Tuning a nanobody against a plasmid stabilization protein

The starting design is a nanobody modelled against a plasmid stabilization protein from Verrucomicrobiae. No binding was measured: every structure here is computed, and every outcome is inferred from those predictions.

Target, possibly one domain of the protein: MTYEFHPAAEQEYADAAHWYEDQVEGLGGRFAAAIGQAVMSILKEPGRFQHLGDGLRVFRLNRWPYKLYYGYDQGGSHIRIVCVMHQKRQPEYWMERLRR

Starting nanobody, numbered sequentially rather than by an antibody scheme: QVQLVETGGGLVQTGGSLRLSCKASGRTSLIQQMGWFRQAPGKERDFVAKIIFFTDETTYADSVKGRFTISRDNASNMVYLLMNNLKPEDTAVYYCAATESFSNTLFEPEDYDYWGQGTQVTVSS

Folding the sequences together gives this model.
């Protein structure tokens, strides 16, 4: 199974991880580990998490104020993380990423 | 802010073996993948192998499958490339590379954020 982050989602992750690391040494690494565990969970059971329609799903991090929005077609072999979104934001700003 | 240092290069005869090592130091907590590229004289820098830290997934260029093995030591920030059954075509400068990206589709030099200085591997006939 292949998986990738949309370039904008890659930047959102990188910005958050580096911001956390700048606040407290090691905190960015803990955030990165949480994102990695989320990706592993999605890869293991890509259809398990809340479905929002049209193959779009959301994974909510337990101890971090972030969500991962991802695309997964039923029976597909590819997962695309379209947003690493802070929970206080609204989804409209990244909806165009779904069109490619 | 991340430094990568390769060791273990050298001269070896055809059919021989070498083990390359790459030590990561500095702000390494955000590194998610490490790998090896190589550049032969007059050629571009080409993908050899990579390992994804959070899945332990390994990937190899077709030209080295079955001969090369990438591995890492979680405790020491070391990544290794064991190269067996070396051929003259394996002669190149080998570069260690690292990225903070989680994507498993990263096979081009521009996908990687950090680079070592390179170590020469020469395989004689």
């Amino acid at each position: 199974m292949t998986y990738e982050f949309h370039p904008a989602a890659e930047q959102e992750y990188a910005d958050a991880a580096h911001w956390y690391e700048d606040q407290v040494e090691g905190l960015g690494g803990r955030f990165a580990a949480a994102i990695g565990q989320a990706v592993m969970s999605i890869l293991k059971e890509p259809g398990r998490f809340q479905h929002l329609g049209d193959g779009l799903r959301v994974f909510r991090l337990n101890r971090w104020p972030y969500k991962l929005y991802y695309g997964y077609d039923q029976g597909g072999s590819h997962i695309r993380i379209v947003c690493v979104m802070h929970q206080k934001r609204q989804p409209e700003y990244w909806m165009e990423r779904l069109r490619r | 802010q991340v430094q990568l240092v390769e060791t273990g290069g050298g001269l070896v005869q055809t059919g021989g073996s070498l083990r390359l090592s790459c030590k990561a130091s500095g702000r390494t907590s955000l590194i998610q993948q490490m790998g090896w590229f190589r550049q032969a004289p007059g050629k571009e820098r080409d993908f050899v192998a990579k390992i994804i830290f959070f899945t332990d997934e390994t990937t190899y260029a077709d030209s080295v499958k079955g001969r090369f093995t990438i591995s890492r030591d979680n405790a020491s920030n070391m990544v290794y490339l064991l190269m067996n059954n070396l051929k003259p075509e394996d002669t190149a400068v080998y570069y260690c590379a690292a990225t903070e990206s989680f994507s498993n589709t990263l096979f081009e030099p521009e996908d990687y954020d950090y680079w070592g200085q390179g170590t020469q591997v020469t395989v004689s006939s």

All three binder loops touch the target. In CDR1, L30 lies against the target's helical A17, H18 and G28, and R27 reaches its E21 and D22. In CDR2, F54 and T55 meet target M40. CDR3 runs along the target strand holding Y3, E4 and F5, setting F102 between that strand and the helices. Each step makes one or more swaps in the current lead, the best design so far.

1. What does L to F at position 30 do? The leucine rests on target A17, H18 and G28. Predicted binding is essentially unchanged, so leucine stays. The ring keeps those neighbours and adds target E21, but binder R27 and E100 lose their holds on the target. The gains and losses may cancel.

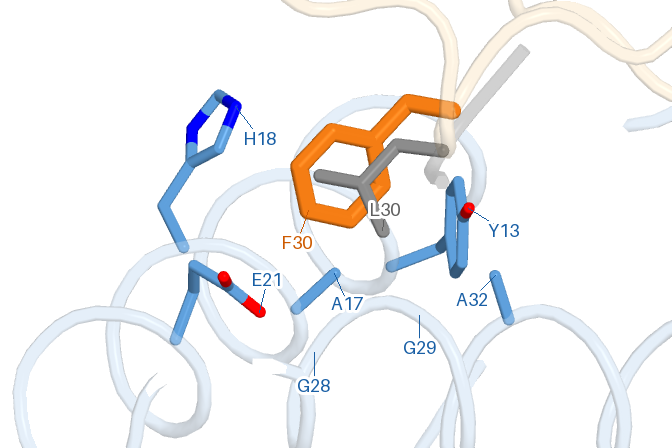
L to F at position 30 near target A17, H18, E21 and G28, with the old side chain gray, the new one orange and target residues blue. These views use one predicted model apiece and draw its polar contacts as dashes; the text follows the consensus of the predictions, so the two can differ.

2. How about R to Y at position 27? The arginine lies against target E21 and forms a salt bridge with D22. The swap is predicted to impair binding and is dropped. Tyrosine finds no lasting contact, probably because a neutral ring cannot replace a flexible positive side chain beside two acids.

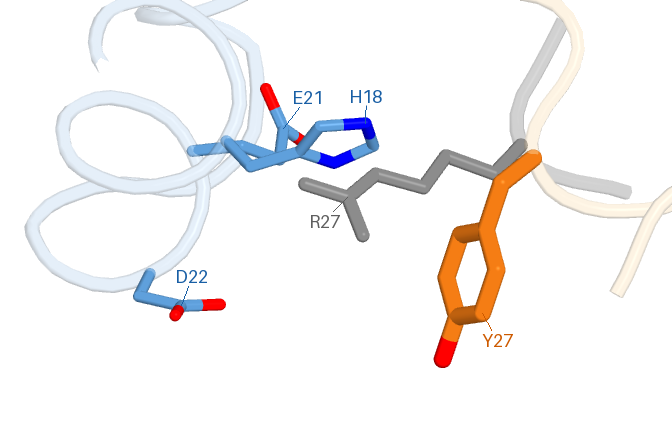
R to Y at position 27, with target H18, E21 and D22.

3. What happens with S to Y at position 29? This serine only grazes target E21 and G29. The variant underperforms in silico and is set aside. Tyrosine spreads over target A17, H18, E21, G28 and G29 and hydrogen-bonds to H18. However, binder R27 loses its contacts and L30 moves from target G28 toward Y13 and A14, suggesting that the ring displaces useful neighbours.

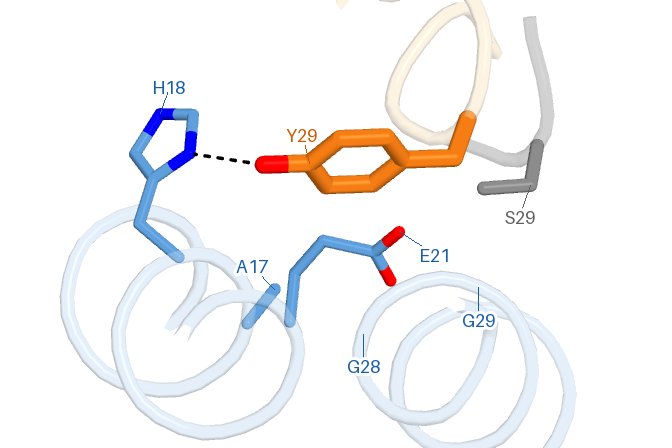
S to Y at position 29, with target A17, H18, E21, G28 and G29.

4. And L to H at position 30? The leucine being replaced covers target A17, H18 and G28. By the model, this design is much less likely to bind, and the lead stands. Histidine touches the same four target residues that phenylalanine did, so the difference is probably chemical: its polar nitrogens are costly to bury against alanine and glycine.

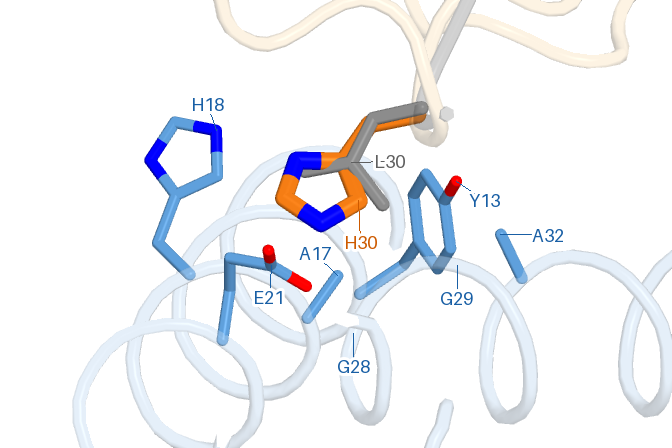
L to H at position 30, with target A17, H18, E21 and G28.

5. What comes of combining I to A at position 52, E to D at position 57 and F to Y at position 102? The first two residues brush target Y3. F102 bonds to Y3 through its backbone and nestles among target F5, Y13, A32, I35 and G36. The trio is predicted to impair binding severely and is discarded. Both shortened side chains lose touch, while tyrosine hydrogen-bonds to the backbone of target A32 and G36. Binder F54 and S103 also shed contacts. No single swap can be blamed.

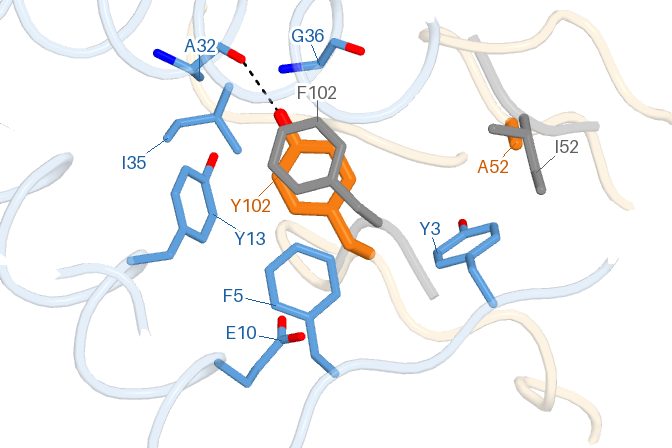
F to Y at position 102 and I to A at position 52, with target Y3, F5, Y13, A32, I35 and G36.

6. How does L to I at position 30 fare? Leucine contacts target A17, H18 and G28. Its isomer underperforms in silico, so leucine remains. Isoleucine keeps H18 and G28 but misses A17. It is just as greasy, so branching closer to the backbone probably gives it the poorer fit.

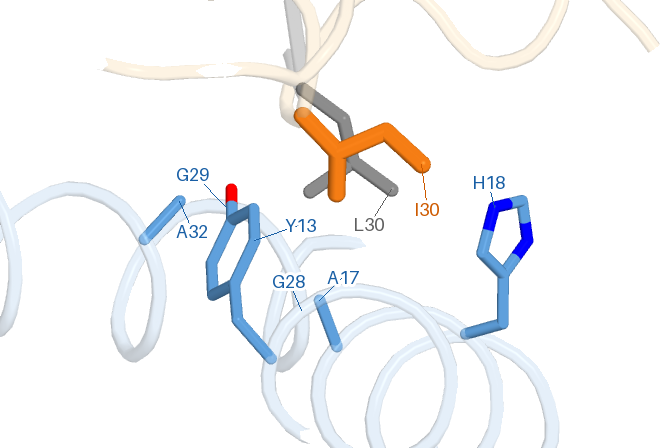
L to I at position 30, with target A17, H18 and G28.

7. What about S to Q at position 29, F to Y at position 54 and F to Y at position 102 together? S29 skims target E21 and G29, F54 covers target Y3, G36, V39 and M40, and F102 sits between strand and helices. The combination is less likely to bind, by the model, and is not kept. The new side chains hydrogen-bond to target E21, Y3, and Y13 and A32, respectively, while position 102 loses its backbone bond to Y3. The added bonds may not repay the cost of burying polar groups, though the swaps cannot be judged separately.

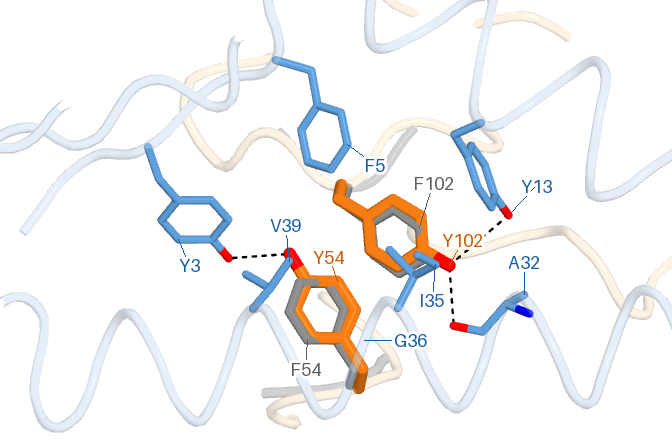
F to Y at positions 102 and 54, with target Y3, F5, Y13, A32, G36 and V39.

8. What follows from F to L at position 53, T to S at position 55 and F to M at position 102? F53 has no regular target contact, T55 leans on target M40, and F102 occupies the pocket by target F5 and Y13. This set is predicted to improve binding and becomes the current lead. Each new residue matches its predecessor's contacts, while binder F54 leaves target Y3 and V39. Flexible methionine may settle into the pocket more easily, but the contacts do not explain the gain or assign it to one swap.

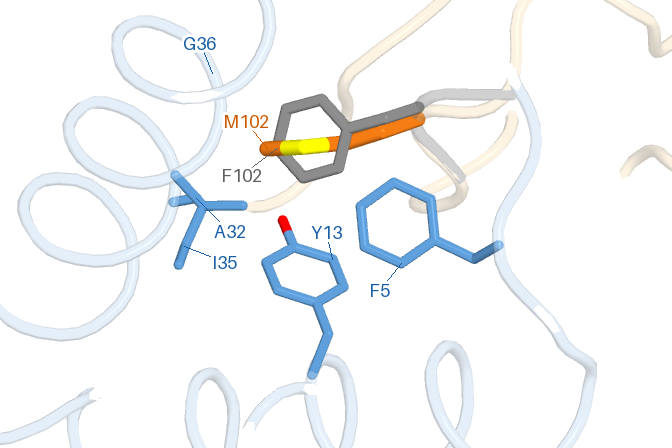
F to M at position 102, with target F5, Y13, A32, I35 and G36.

9. Where does M to K at position 102 lead? Methionine is surrounded by target F5, Y13, A32, I35 and G36. The variant underperforms in silico, and methionine stays. Lysine keeps those contacts and adds a hydrogen bond to the backbone of target A32, probably too little compensation for putting a charge in a nonpolar pocket.

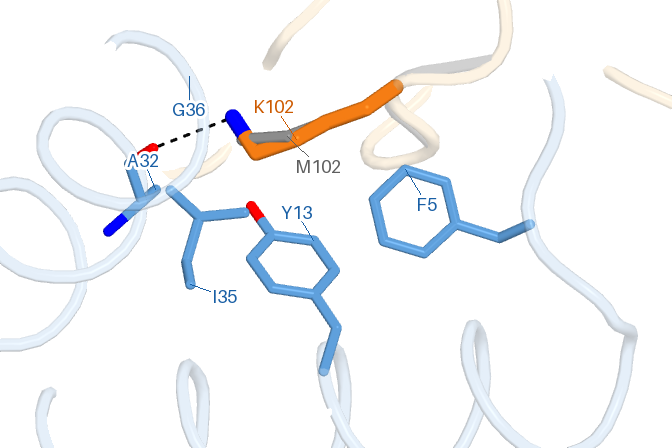
M to K at position 102, with target F5, Y13, A32, I35 and G36.

10. What does S to K at position 101 bring? The serine hydrogen-bonds to target E10. By the model, the new design is more likely to bind, and it takes over as the current lead. Lysine lies along E10, and binder M102 gains a backbone hydrogen bond to that same glutamate. A long, positive side chain plausibly suits this acidic spot, although no salt bridge appears.

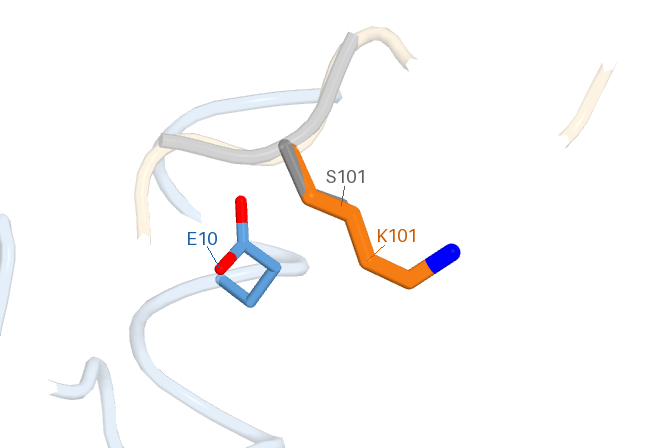
S to K at position 101, with target E10.

11. How does K to R at position 101 compare? The lysine rests against target E10. The two designs perform about equally in silico, so lysine is retained. Arginine also lies on E10 and forms a salt bridge with it, but binder M102 loses its backbone bond there, perhaps an even trade.

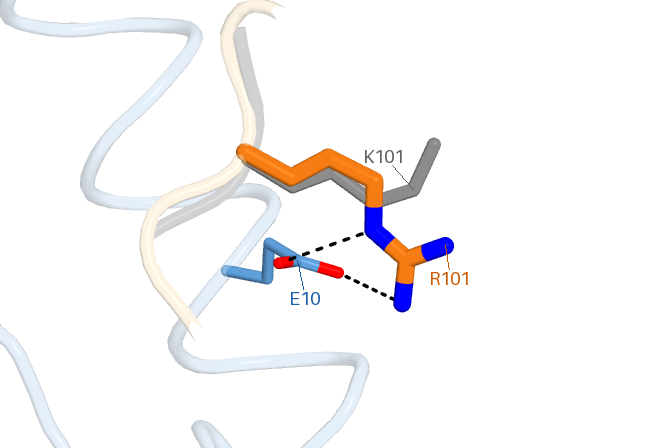
K to R at position 101, with target E10.

12. What is the effect of L to D at position 30? Leucine still sits on target A17, H18 and G28. The swap is predicted to impair binding sharply and is rejected. Aspartate makes only a hydrogen bond to H18, and the nanobody shifts, breaking the bonds from binder S29 to target E21 and binder E100 to target H18. A short, charged side chain seems unable to anchor the loop.

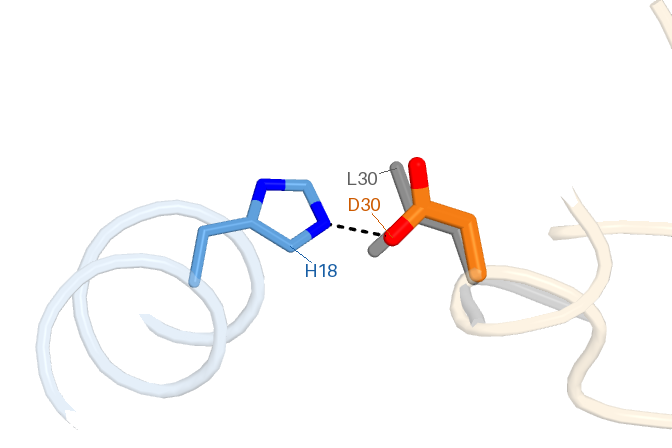
L to D at position 30 beside target H18, with the old binder laid onto the new pose.

13. What about F to N at position 54? In the current lead, the ring touches target G36 and M40. Predicted binding holds about level, and phenylalanine stays. Asparagine merely brushes target A33, binder S55 leaves target M40, and binder M102 loses its backbone bond to target Y3. These contacts apparently contribute less than their appearance suggests.

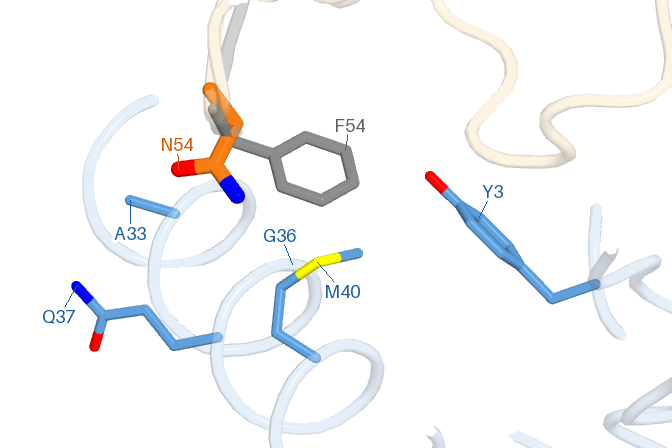
F to N at position 54, with target A33, G36 and M40.

14. How does M to W at position 102 turn out? Methionine fills the pocket, with backbone bonds to target Y3 and E10. The variant underperforms badly in silico and is dropped. Tryptophan keeps all the same partners, while binder S29 loses target E21 and binder F54 gains target V39. Those changes hardly explain so large a fall; the double ring may be too bulky.

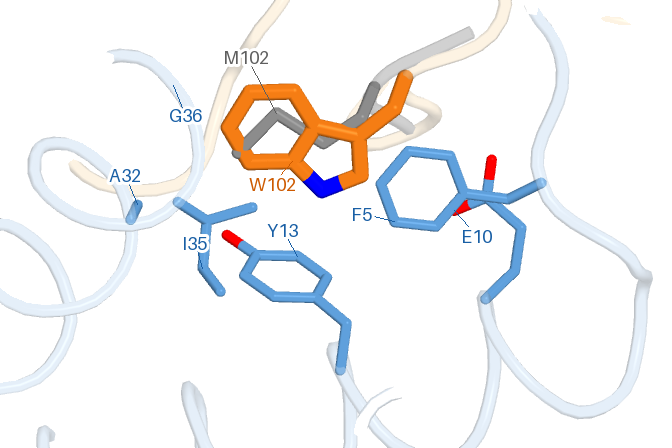
M to W at position 102, with target F5, E10, Y13, A32, I35 and G36.

15. What happens with L to K at position 30? The outgoing leucine spans target A17, H18 and G28. This design is far less likely to bind, by the model, leaving the lead unchanged. Lysine makes no stable contact, the pose moves, and binder S29 and E100 lose their hydrogen bonds. This patch appears to dislike either charge.

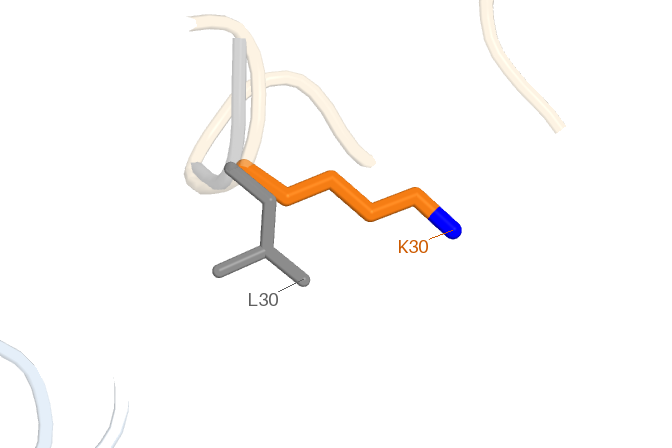
L to K at position 30, with the old binder laid onto the new pose and no target residue close enough to draw.

16. And L to Y at position 30? Again the starting point is leucine on target A17, H18 and G28. The swap is predicted to impair binding greatly and is not adopted. The pose shifts, leaving tyrosine on target A14 and H18, away from A17 and G28. Phenylalanine was tolerated in an earlier lead, so the hydroxyl is the likely problem.

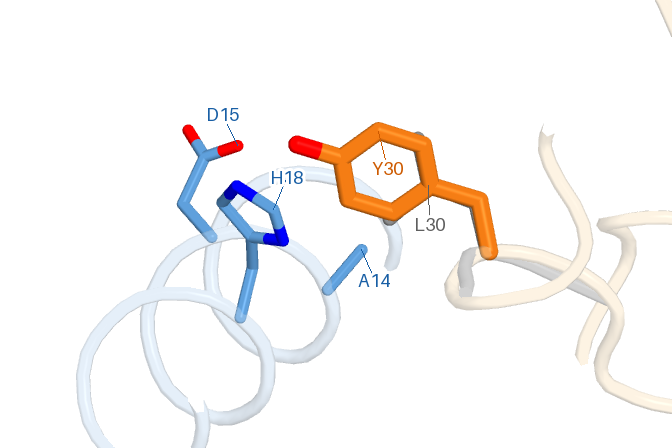
L to Y at position 30 near target A14, D15 and H18, with the old binder laid onto the new pose.

17. What does P to D at position 109 change? This CDR3 proline has no persistent contact with the target. The variant is about as likely to bind, by the model, and proline stays. Aspartate makes no contact either, consistent with a position outside the interface.

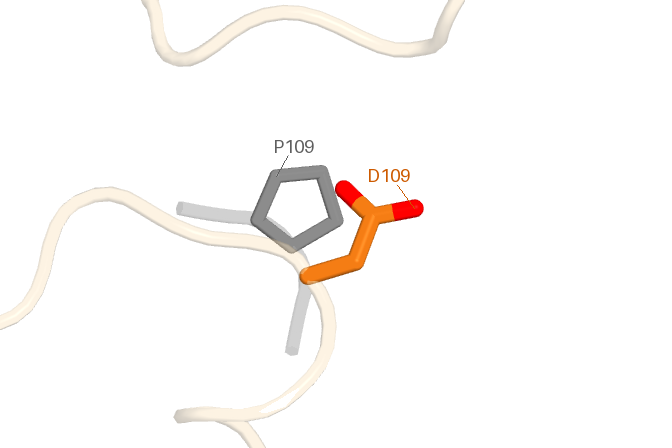
P to D at position 109, with no target residue close enough to draw.

18. How about L to V at position 106? This CDR3 leucine also sits clear of the target. The variant outperforms the current lead in silico and replaces it. Valine makes no contact itself, but binder I52 now presses on target Y3, and binder S103 gains contact with target F5 and a backbone bond to E10. Meanwhile S103 leaves target E4, and binder M102 leaves target A32 and G36. The benefit is probably indirect, through how the loop sits.

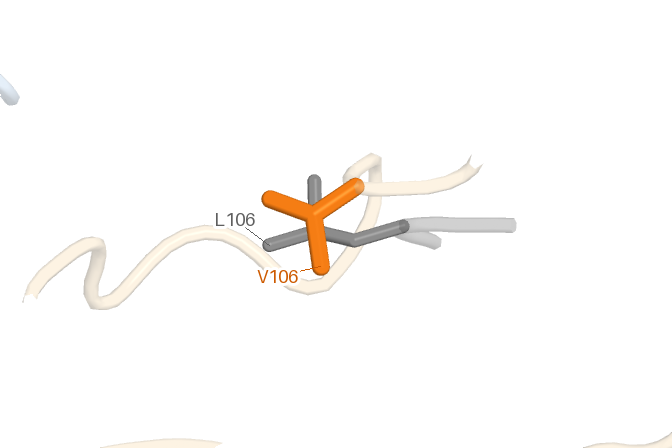
L to V at position 106, with no target residue close enough to draw.

19. What results from K to S at position 101, restoring the original residue? Lysine lies against target E10. The reversal is predicted to impair binding, so lysine stays. Serine hardly reaches E10, and binder S103 loses both its packing and its hydrogen bond with target F5. This suggests that the long side chain helps hold the neighbouring loop in place.

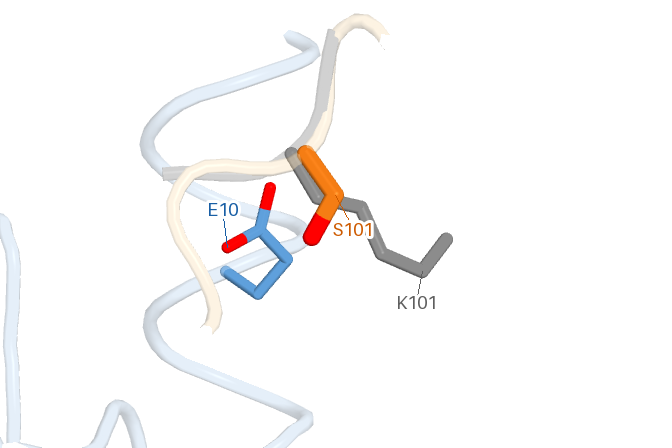
K to S at position 101, with target E10.

The best design overall comes from step 18 and is predicted to bind far better than the start, with a confidently modelled interface. It carries F to L at position 53, T to S at position 55, S to K at position 101, F to M at position 102 and L to V at position 106.

Final nanobody: QVQLVETGGGLVQTGGSLRLSCKASGRTSLIQQMGWFRQAPGKERDFVAKIILFSDETTYADSVKGRFTISRDNASNMVYLLMNNLKPEDTAVYYCAATEKMSNTVFEPEDYDYWGQGTQVTVSS

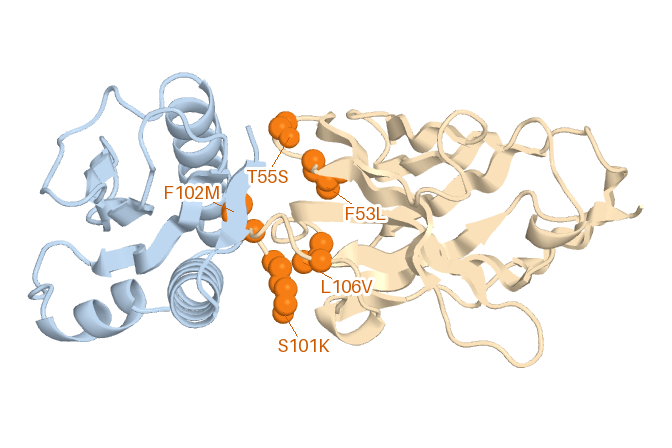
The whole final complex, with the target pale blue, the binder pale orange and side chains that differ from the start as orange spheres.

For this target, the predictions favor two nonpolar anchors. Binder position 30 needs leucine, or possibly phenylalanine, against target A17, H18 and G28; polar, charged and beta-branched replacements all fare worse. Position 102 suits a moderately sized nonpolar residue such as methionine among target F5, Y13 and I35. Avoid lysine and tryptophan there, and be wary of tyrosine, which appeared only in combinations that lost ground.

Between the anchors, the predictions favor lysine or arginine at binder position 101 beside target E10, CDR3 hydrogen bonds to target Y3, F5 and E10, and valine at position 106 to support the loop. Binder position 54 is more forgiving. Tyrosine is disfavored at binder positions 27 and 29, although R27 is no longer part of the final interface. Above all, extra hydrogen bonds are no guarantee of better predicted binding when they come at the expense of the nonpolar anchors.